Reading an antibody interface with HmoA, side chain by side chain

A tryptophan, the only one in this site, sits on a helix rich in histidine, lysine and arginine in the heme-degrading monooxygenase HmoA from Listeriaceae. That protein is the target, and the binder is an antibody Fv with a heavy chain (HC) and a light chain (LC).

Target sequence: MHIETVSIEFETENKEKMLQSVAHHREEMAEFEGFLGYEVWLKEGVRKSTVMNVSRWASKEQFTVWMKQHRDFHRKMKRTGGGGGSELVVTRQTGSYEMI

Starting binder: VH: QVQLVQSGAEVKKPGSSVKVSCKASGGNFRTFVIHWVRQAPGQGLEWMGEIEGADDTTDYNQRFKGRVTITADESTSTAYMELSSLRSEDTAVYYCAREDHGSDFDAIDIWGQGTLVTVSS VL: DIVMTQTPLSLSVTPGQPASISCRSSQSLIYWFWWFFLHWYLQKPGQSPQLLIYEASNRASGVPDRFSGSGSGTDFTLKISRVEAEDVGVYYCMQDKQFPDTFGQGTKLEIK

A model of the two together, with the target as the first chain:
């Protein structure tokens, strides 16, 4: 089982916007072959908070297919000048793991 | 190992055109996006445009107003950039560079050696 | 066009000392929290540019761990924990979120 993580640090005042955005992106990811689940862990601080997004995939290959399809979608948006995406200012770190 | 090898330096007169080649060796050209970036002497980097190896889809920097044409030949794994109606301010080193959709990330990661184009009367 | 503004434009550093370069964009460079469309390049004297950091914080293959990238939205930073003589050159930030792709003006790093 392949695990992809994204740790996102944000201003605590934006918590509700952050949680809504995460829920939206989870819904889009859930339709892909090999997607097994998605967890969000919150560490709430006074000024800064962190969400840890943990996605589970049957294999790294299936996660890679999801990533490539989203890159293709972004290129189509880039040509139309849409540029869609998150407007929240965040700091992120990513990780890749295999569950043992 | 993927390498990008560009054609040699050229000296051109104002009003003429130049065509620079960029041959990729290794990898899968169909998954490449070939970018063209120029650098005038002592100046920064300026993106000119790109072409997708799979289907020849192009996108251009509007600053060049149709003076630039980017093409590719998949059978030879070669991209071309042609700049027309040359002016003295087009004197620059012209780089091709590659982004690979087959990789785990989406960024330009390999650059050609550069081609000096000098435009002088 | 997305404007990329680097500071400082020139930096003179004693070997072994840290360096920090700022890049600010006129628009957010984030998509879906998963993609940062901000990359850092180094152009050593007489050479082609080379990728240092992709997607704001990931080191390219072969790049020493003294290089690190960070940032959010419109404000990004490249840090070198201990500058070495081989780090001399011009550092560029670059965005590829929206056509045309654009570069910062460059930051020239010199050894003092």
């Amino acid at each position: 089982m392949h695990i992809e993580t994204v740790s996102i640090e944000f201003e605590t005042e934006n918590k509700e916007k952050m949680l809504q955005s995460v829920a939206h992106h989870r819904e889009e990811m859930a339709e892909f072959e090999g997607f097994l689940g998605y967890e969000v862990w919150l560490k709430e601080g006074v000024r800064k908070s962190t969400v840890m997004n943990v996605s589970r995939w049957a294999s790294k290959e299936q996660f890679t297919v999801w990533m490539k399809q989203h890159r293709d979608f972004h290129r189509k948006m880039k040509r139309t000048g849409g540029g869609g995406g998150s407007e929240l200012v965040v700091t992120r770190q990513t990780g890749s793991y295999e569950m043992i | 190992q993927v390498q990008l090898v560009q054609s040699g330096a050229e000296v051109k007169k104002p009003g003429s055109s130049v065509k620079v080649s960029c041959k990729a060796s290794g990898g899968n050209f169909r998954t490449f996006v070939i970018h063209w970036v120029r650098q005038a002497p002592g100046q920064g980097l300026e993106w000119m445009g790109e072409i997708e190896g799979a289907d020849d889809t192009t996108d251009y920097n509007q600053r060049f107003k149709g003076r630039v044409t980017i093409t590719a030949d998949e059978s030879t794994s070669t991209a071309y950039m042609e700049l027309s109606s040359l002016r003295s301010e087009d004197t620059a080193v012209y780089y091709c560079a590659r982004e690979d959709h087959g990789s785990d990330f989406d960024a330009i990661d390999i650059w050609g050696q550069g081609t000096l184009v000098t435009v002088s009367s | 066009d997305i404007v990329m503004t680097q500071t400082p434009l020139s930096l003179s550093v004693t070997p072994g000392q840290p360096a920090s370069i700022s890049c600010r964009s006129s628009q957010s460079l984030i998509y879906w929290f998963w993609w940062f469309f901000l990359h850092w390049y180094l152009q050593k004297p007489g050479q082609s540019p080379q990728l240092l950091i992709y997607e704001a914080s990931n080191r390219a293959s072969g790049v020493p761990d003294r290089f690190s990238g960070s940032g959010s939205g419109t404000d990004f930073t490249l840090k070198i924990s201990r500058v070495e003589a081989e780090d001399v050159g011009v550092y560029y930030c670059m965005q590829d979120k929206q056509f045309p792709d654009t570069f910062g003006q460059g930051t020239k790093l010199e050894i003092k």

Residues are numbered sequentially along each chain, not by an antibody convention. All structures, and every rise or fall in binding, come from computation and have not been checked by experiment. Each candidate is built from and compared with the template, the best design so far. The starting template has no reliably predicted position on HmoA.

Q: What does LC Tyr31→Phe do in CDR-L1?

A: Computed binding stays about level, and the template stands. The substitution removes a hydroxyl and keeps the aromatic ring. Neither version docks convincingly, so there are no dependable contacts to compare.

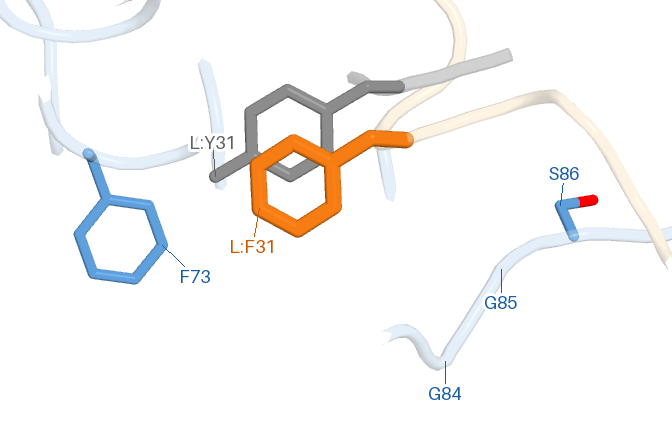
LC Tyr31→Phe is shown with target Phe73, Gly84, Gly85 and Ser86, with the old side chain gray, the new one orange and target residues blue. The close-ups each come from a single predicted structure, whose polar contacts are dashed; only those that persist from model to model count as bonds in the text.

Q: How does HC Ser103→Tyr + LC Phe36→Tyr fare?

A: There is little change in computed binding, and neither substitution is kept. CDR-H3 gains a large ring and CDR-L1 a hydroxyl, but the binder's placement remains uncertain.

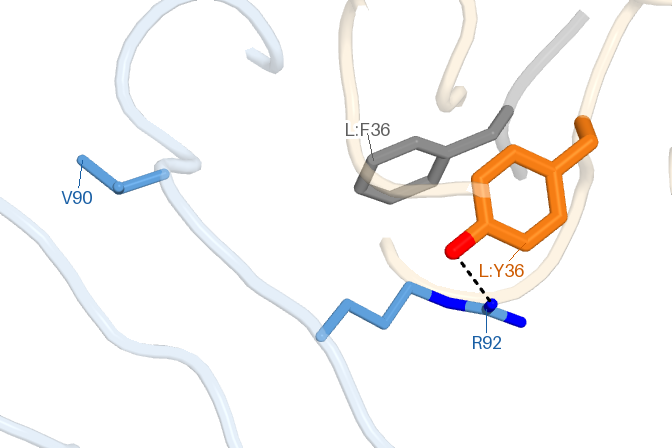
LC Phe36→Tyr is shown with target Val90 and Arg92.

Q: What follows from HC Gly102→Gln + LC Phe33→Met?

A: Computed binding is essentially unchanged, so the template stays. A flexible CDR-H3 glycine acquires a polar side chain, and a CDR-L1 ring becomes a pliable hydrophobic chain. No trustworthy interface emerges to interpret.

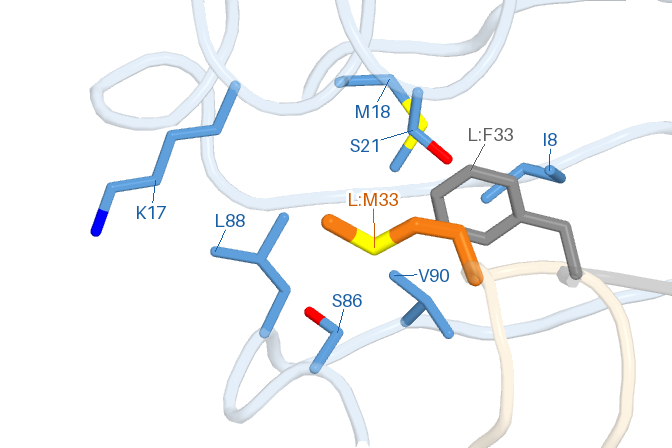
LC Phe33→Met appears with target residues including Ile8, Met18 and Ser21.

Q: What happens with LC Asp101→Trp in CDR-L3?

A: Computed binding goes down, and the candidate is dropped. A small acid becomes a bulky, neutral aromatic. Since neither design is placed with confidence, their contacts cannot explain the decline.

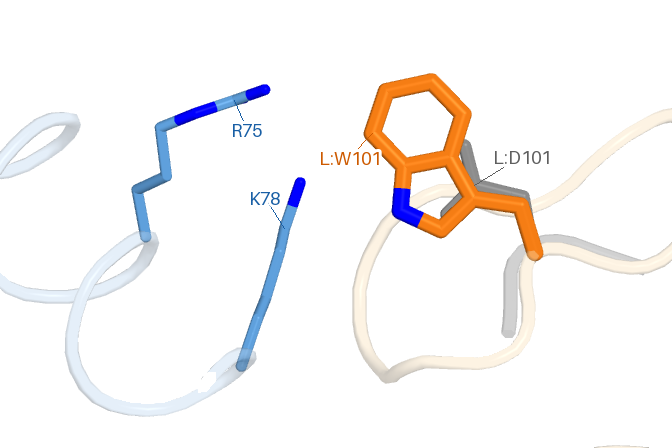
LC Asp101→Trp is drawn with target Arg75 and Lys78.

Q: What is the effect of HC Asp106→Tyr + LC Phe36→Asn?

A: Computed binding goes up, and this candidate becomes the template. The binder now has a credible position on the target. In CDR-H3, HC Tyr106 rests against target Arg71 and hydrogen-bonds to target Asp72, whose charge could have repelled the old aspartate. LC Asn36 only grazes target Arg92. Because the substitutions arrive together, this comparison credits neither alone.

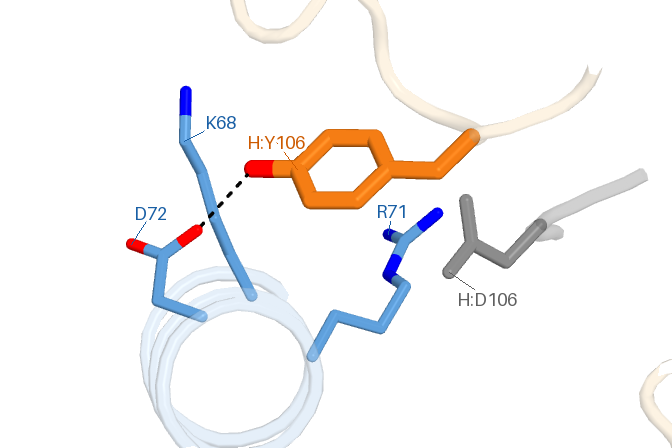
HC Asp106→Tyr is shown with target Lys68, Arg71 and Asp72.

Q: Where does HC Glu50→Gln + HC Phe105→Glu leave the design?

A: Computed binding holds roughly steady, and the template is retained. HC Glu50, in CDR-H2, forms a salt bridge with target Arg75, whereas the neutral glutamine merely brushes target Arg79. HC position 105 loses a faint contact with target Arg71, and HC Tyr106 shifts its hydrogen bond from target Asp72 to the Arg71 backbone. The salt bridge seems dispensable in this combination.

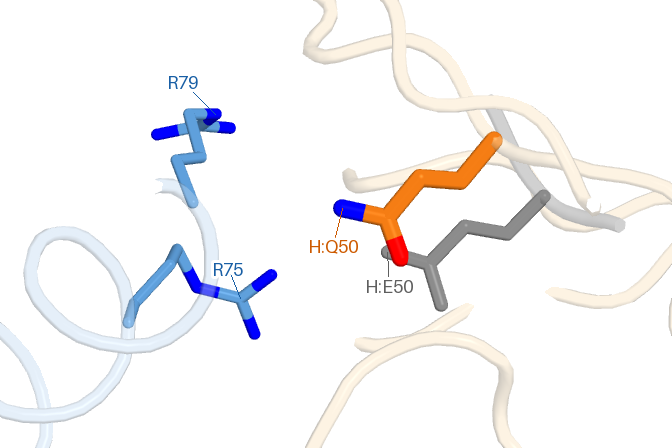
HC Glu50→Gln appears with target Arg75 and Arg79.

Q: What comes of HC Glu52→Phe + LC Trp34→Phe?

A: Computed binding goes down sharply, and the pair is discarded. In the template, HC Glu52 of CDR-H2 forms salt bridges with target Arg75 and Arg79. LC Trp34 of CDR-L1 lies between the target's strands (Glu4, Thr5, Val6, Thr94) and helices (His25, Met29, Phe63, Trp66, Met67), hydrogen-bonding to His25. Phenylalanine supplies neither the charge nor the indole's size and donor group, and the candidate no longer docks reliably. Either substitution could be responsible.

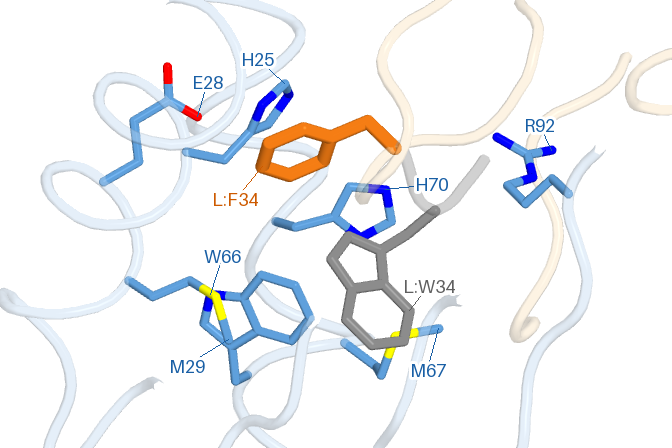
LC Trp34→Phe is drawn with target residues including His25, Met29, Trp66 and Met67.

Q: How does the template respond to LC Phe33→Val?

A: Computed binding goes down, so phenylalanine stays. Its ring lies against target Ile8, Met18, Ser21, Val22 and His25. Valine keeps the backbone hydrogen bond to target Arg92 and picks up Val6, but no longer reaches Met18 or Ser21. Next door, LC Trp34 gains target Tyr38 while losing Met67 and its hydrogen bond to His25. The smaller side chain probably underfills the pocket and lets its neighbor shift.

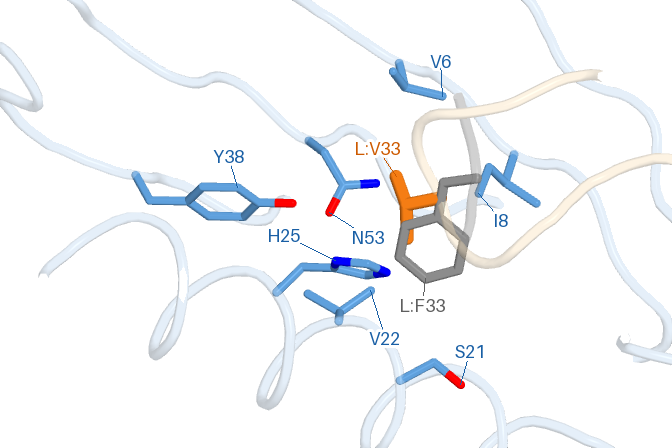
LC Phe33→Val is shown with target residues including Val6, Ile8, Val22 and His25.

Q: And LC Trp34→Arg, on its own?

A: Computed binding goes down steeply, and tryptophan is retained. The indole's extensive contacts give way to a complex that cannot be placed with confidence. Arginine is long and can donate hydrogen bonds, but its charge probably suits this largely hydrophobic pocket poorly. Here the loss belongs to LC position 34 alone.

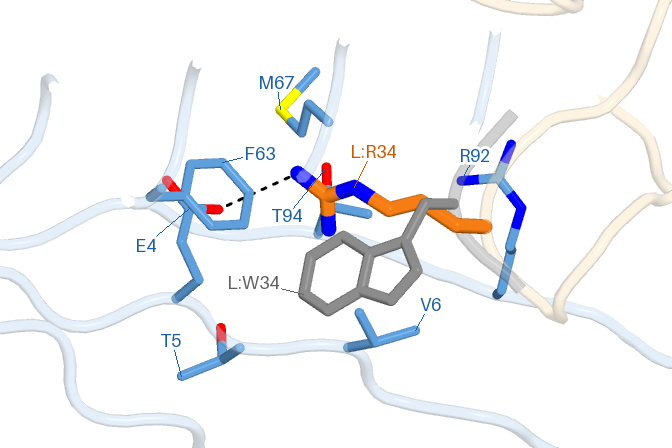
LC Trp34→Arg appears with target residues including Val6, Phe63, Met67 and Arg92.

Q: What does LC Trp35→Ile do, one step along the loop?

A: Computed binding goes up, and the substitution joins the template. The tryptophan touches target Trp66, Met67, His70 and Arg71, while isoleucine keeps only Met67 and Arg71. However, LC Trp32 gains hydrogen bonds to target Glu28 and His70. A compact hydrophobic residue may let the rest of CDR-L1 settle better, despite covering less surface itself.

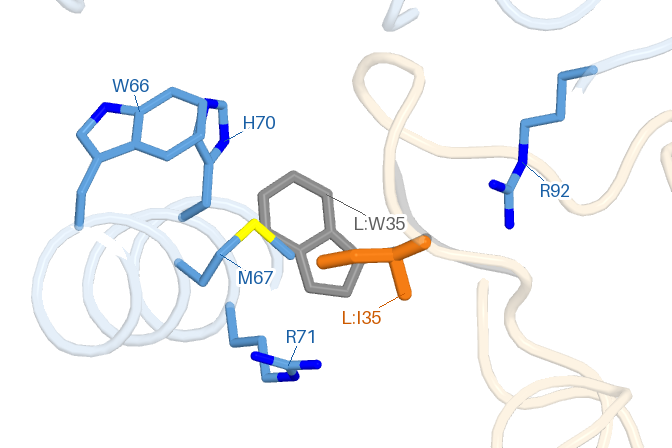
LC Trp35→Ile is drawn with target Trp66, Met67, His70, Arg71 and Arg92.

Q: What results from HC Val33→Thr in CDR-H1?

A: Computed binding hardly moves, and valine remains. It only skims target Arg75, and the similarly shaped but polar threonine makes no lasting contact. HC Glu50 and HC Glu99 lose salt bridges to that arginine, and LC Ser28 loses a hydrogen bond to the target Ser86 backbone. The contacts do not explain why these losses cost so little.

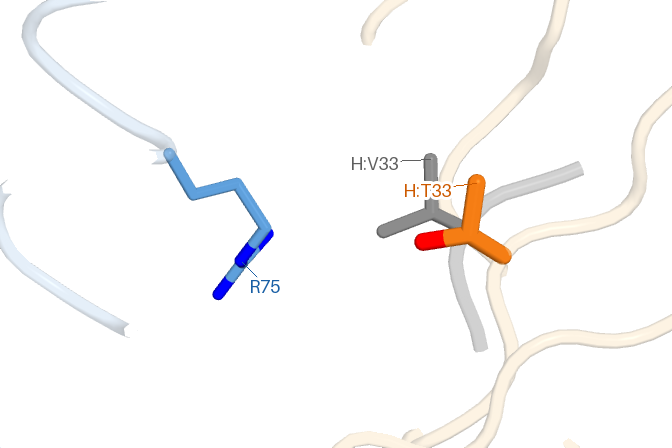
HC Val33→Thr is shown with target Arg75.

Q: How does HC His101→Glu + LC Lys97→Thr compare?

A: Computed binding goes down, and both are set aside. HC His101, in CDR-H3, leans on target Arg75 and makes a backbone hydrogen bond to Lys68. Glutamate pairs with Arg75 but also approaches the like charge of target Asp72. In CDR-L3, threonine replaces the lysine's backbone hydrogen bond to target His74 with glancing contacts. Despite some gains elsewhere, HC Tyr106 also loses its hold on target Asp72 and Arg75. Repulsion is a plausible cause, but the substitutions cannot be separated.

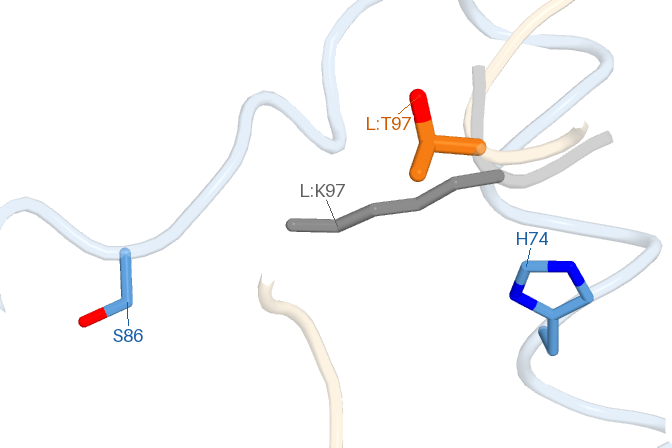
LC Lys97→Thr appears with target His74 and Ser86.

Q: What happens when HC Tyr106→Asp restores the starting residue?

A: Computed binding goes down, so tyrosine is kept. It lies along target Lys68, Arg71, Asp72 and Arg75, hydrogen-bonding to Asp72. Aspartate still touches Arg71 and gains a salt bridge to Lys68, but puts a negative charge beside Asp72. LC Ser28 and LC Trp32 also lose hydrogen bonds. This isolates a contribution from the tyrosine and suggests that a neutral ring suits this mixed-charge patch better than an acid.

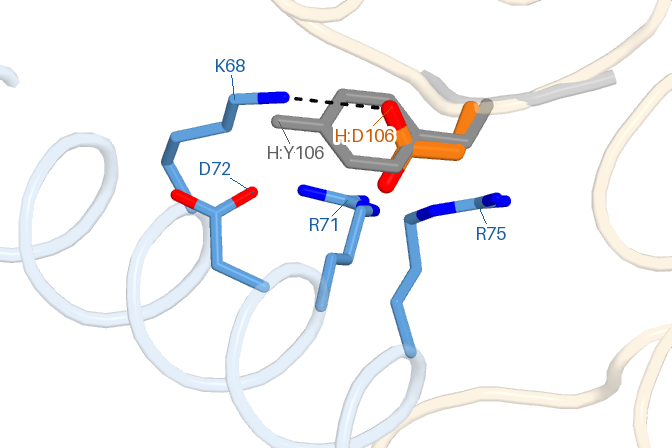
HC Tyr106→Asp is drawn with target Lys68, Arg71, Asp72 and Arg75.

Q: What is the outcome of LC Trp34→Ser + LC Asp96→Gly?

A: Computed binding goes far down, and the template stands. No dependable docking remains. Serine is probably much too small for the indole's pocket, while glycine may loosen CDR-L3 where LC Asp96 makes a backbone hydrogen bond to target Lys78. The result fits the earlier sensitivity of LC position 34, though the glycine's share is unknown.

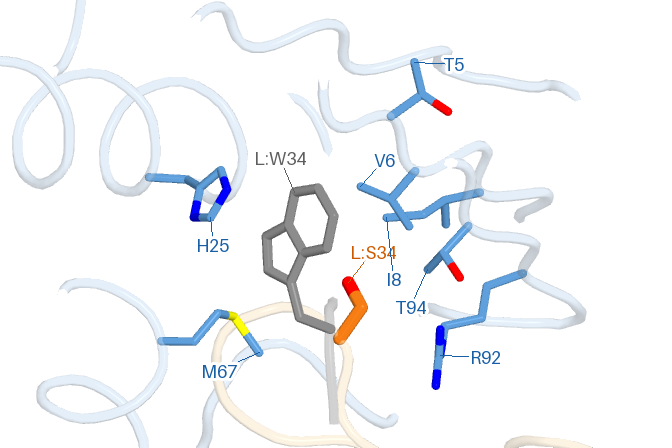
LC Trp34→Ser is laid onto the template's pose, with target residues including Val6, His25 and Met67.

Q: What about HC Asp104→Leu + LC Asp96→Leu?

A: Computed binding goes down by a wide margin, and neither is adopted. In the template, HC Asp104 makes a backbone hydrogen bond to target Arg71, as LC Asp96 does to target Lys78. With the leucines, the binder's position becomes uncertain. The acids may support loop shape or complement the basic helix, but backbone contacts alone do not explain the loss.

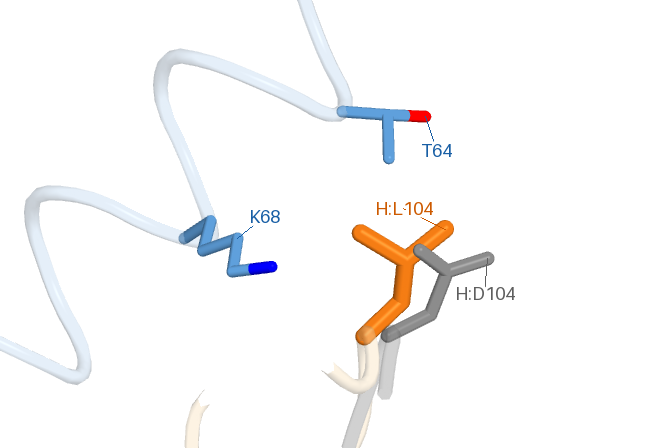
HC Asp104→Leu is laid onto the template's pose, with target Thr64 and Lys68.

Q: How does LC Tyr31→Ile turn out?

A: Computed binding goes up strongly, making this the new template. Tyrosine presses against target His74 and Gly84, whereas isoleucine only brushes these and Met77. Its neighbor LC Trp32 now nestles against target Phe73, His74 and Met77, giving up its hydrogen bonds to Glu28 and His70. HC Glu99 also loses its salt bridge to target Arg75. Removing the ring may make room for LC Trp32. That fits the neutral result with phenylalanine, although that candidate had no settled interface.

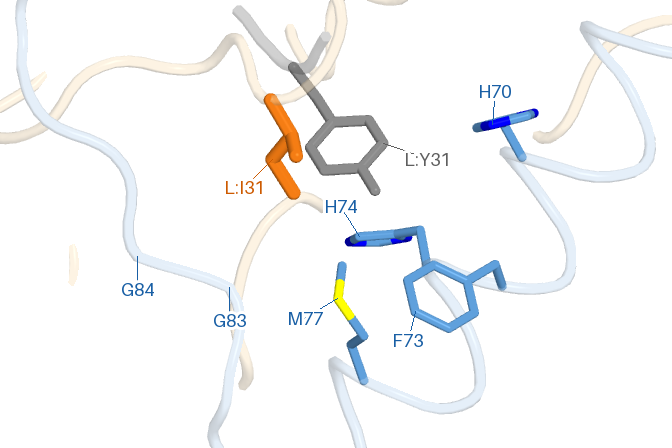
LC Tyr31→Ile is shown with target residues including His70, Phe73, His74 and Met77.

Q: What does the isomer swap LC Ile35→Leu do?

A: Computed binding goes down, and isoleucine stays. Both residues contact target Met67 and His70, and leucine adds Arg71. But LC Trp32 leaves target Phe73, His74 and Met77 for His24 and His25, while LC Ile31 settles against target His74. As with tryptophan at LC position 35, the effect on the surrounding loop seems to outweigh the extra direct contact.

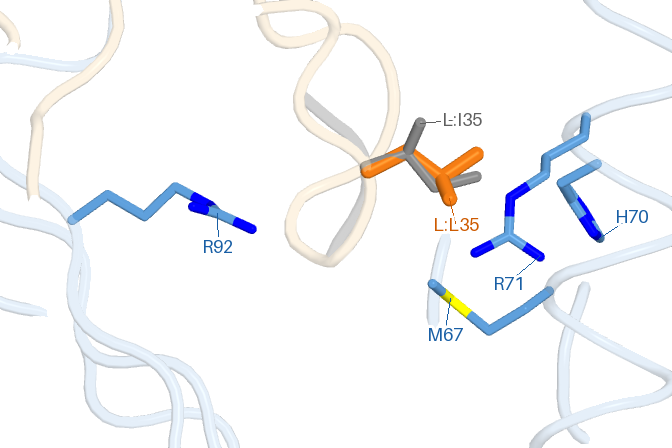
LC Ile35→Leu appears with target Met67, His70, Arg71 and Arg92.

Q: How does LC Phe33→Trp fare?

A: Computed binding goes down markedly, and phenylalanine is retained. Tryptophan touches most of the same pocket but loses target Met18 and the backbone hydrogen bond to His25. Nearby, LC Ile30 loses target Val89, LC Trp32 loses target Met77, and LC Trp34 loses a hydrogen bond to the target Thr5 backbone. Gains elsewhere, including a salt bridge from HC Glu99 to target Arg75, do not compensate. Taken with valine, this suggests a pocket sized for phenylalanine. Methionine, tried without a settled interface, says little about that fit.

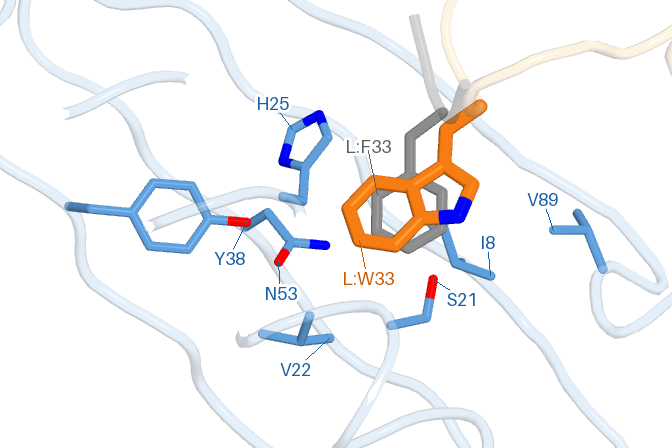
LC Phe33→Trp is drawn with target residues including Ile8, Val22, His25 and Asn53.

The best design overall carries HC Asp106→Tyr + LC Tyr31→Ile + LC Trp35→Ile + LC Phe36→Asn. Its computed binding is far above that of the start, and its interface is confidently predicted.

Final binder: VH: QVQLVQSGAEVKKPGSSVKVSCKASGGNFRTFVIHWVRQAPGQGLEWMGEIEGADDTTDYNQRFKGRVTITADESTSTAYMELSSLRSEDTAVYYCAREDHGSDFYAIDIWGQGTLVTVSS VL: DIVMTQTPLSLSVTPGQPASISCRSSQSLIIWFWINFLHWYLQKPGQSPQLLIYEASNRASGVPDRFSGSGSGTDFTLKISRVEAEDVGVYYCMQDKQFPDTFGQGTKLEIK

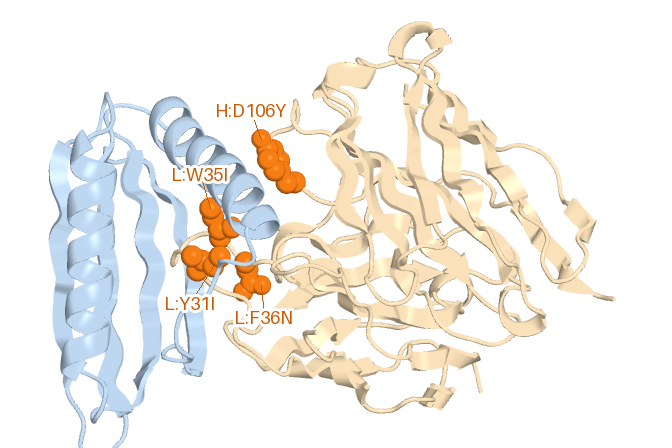
The whole final complex shows the target in pale blue and the binder in pale orange, with side chains that differ from the start as orange spheres.

Against HmoA, the predictions favor a hydrophobic CDR-L1 reaching between the target's strands and helices. They prefer tryptophan at LC 34, against target Val6, His25, Phe63, Trp66 and Met67, and phenylalanine at LC 33, against target Ile8, Met18 and Val22. Isoleucines at LC 31 and LC 35 appear to help LC Trp32 lie against target Phe73, His74 and Met77.

Along the basic helix, the predictions favor tyrosine at HC 106, beside target Asp72, and acids facing the positive residues. In the final model, HC Glu50, Glu52 and Asp59 pair with target Arg75 or Arg79, LC Glu55 with target Arg71, and LC Asp101 with target Lys78, although not every salt bridge appears necessary. The predictions argue against replacing LC Trp34, shrinking or enlarging LC Phe33, placing an acid beside target Asp72, or exchanging both HC Asp104 and LC Asp96 for leucine.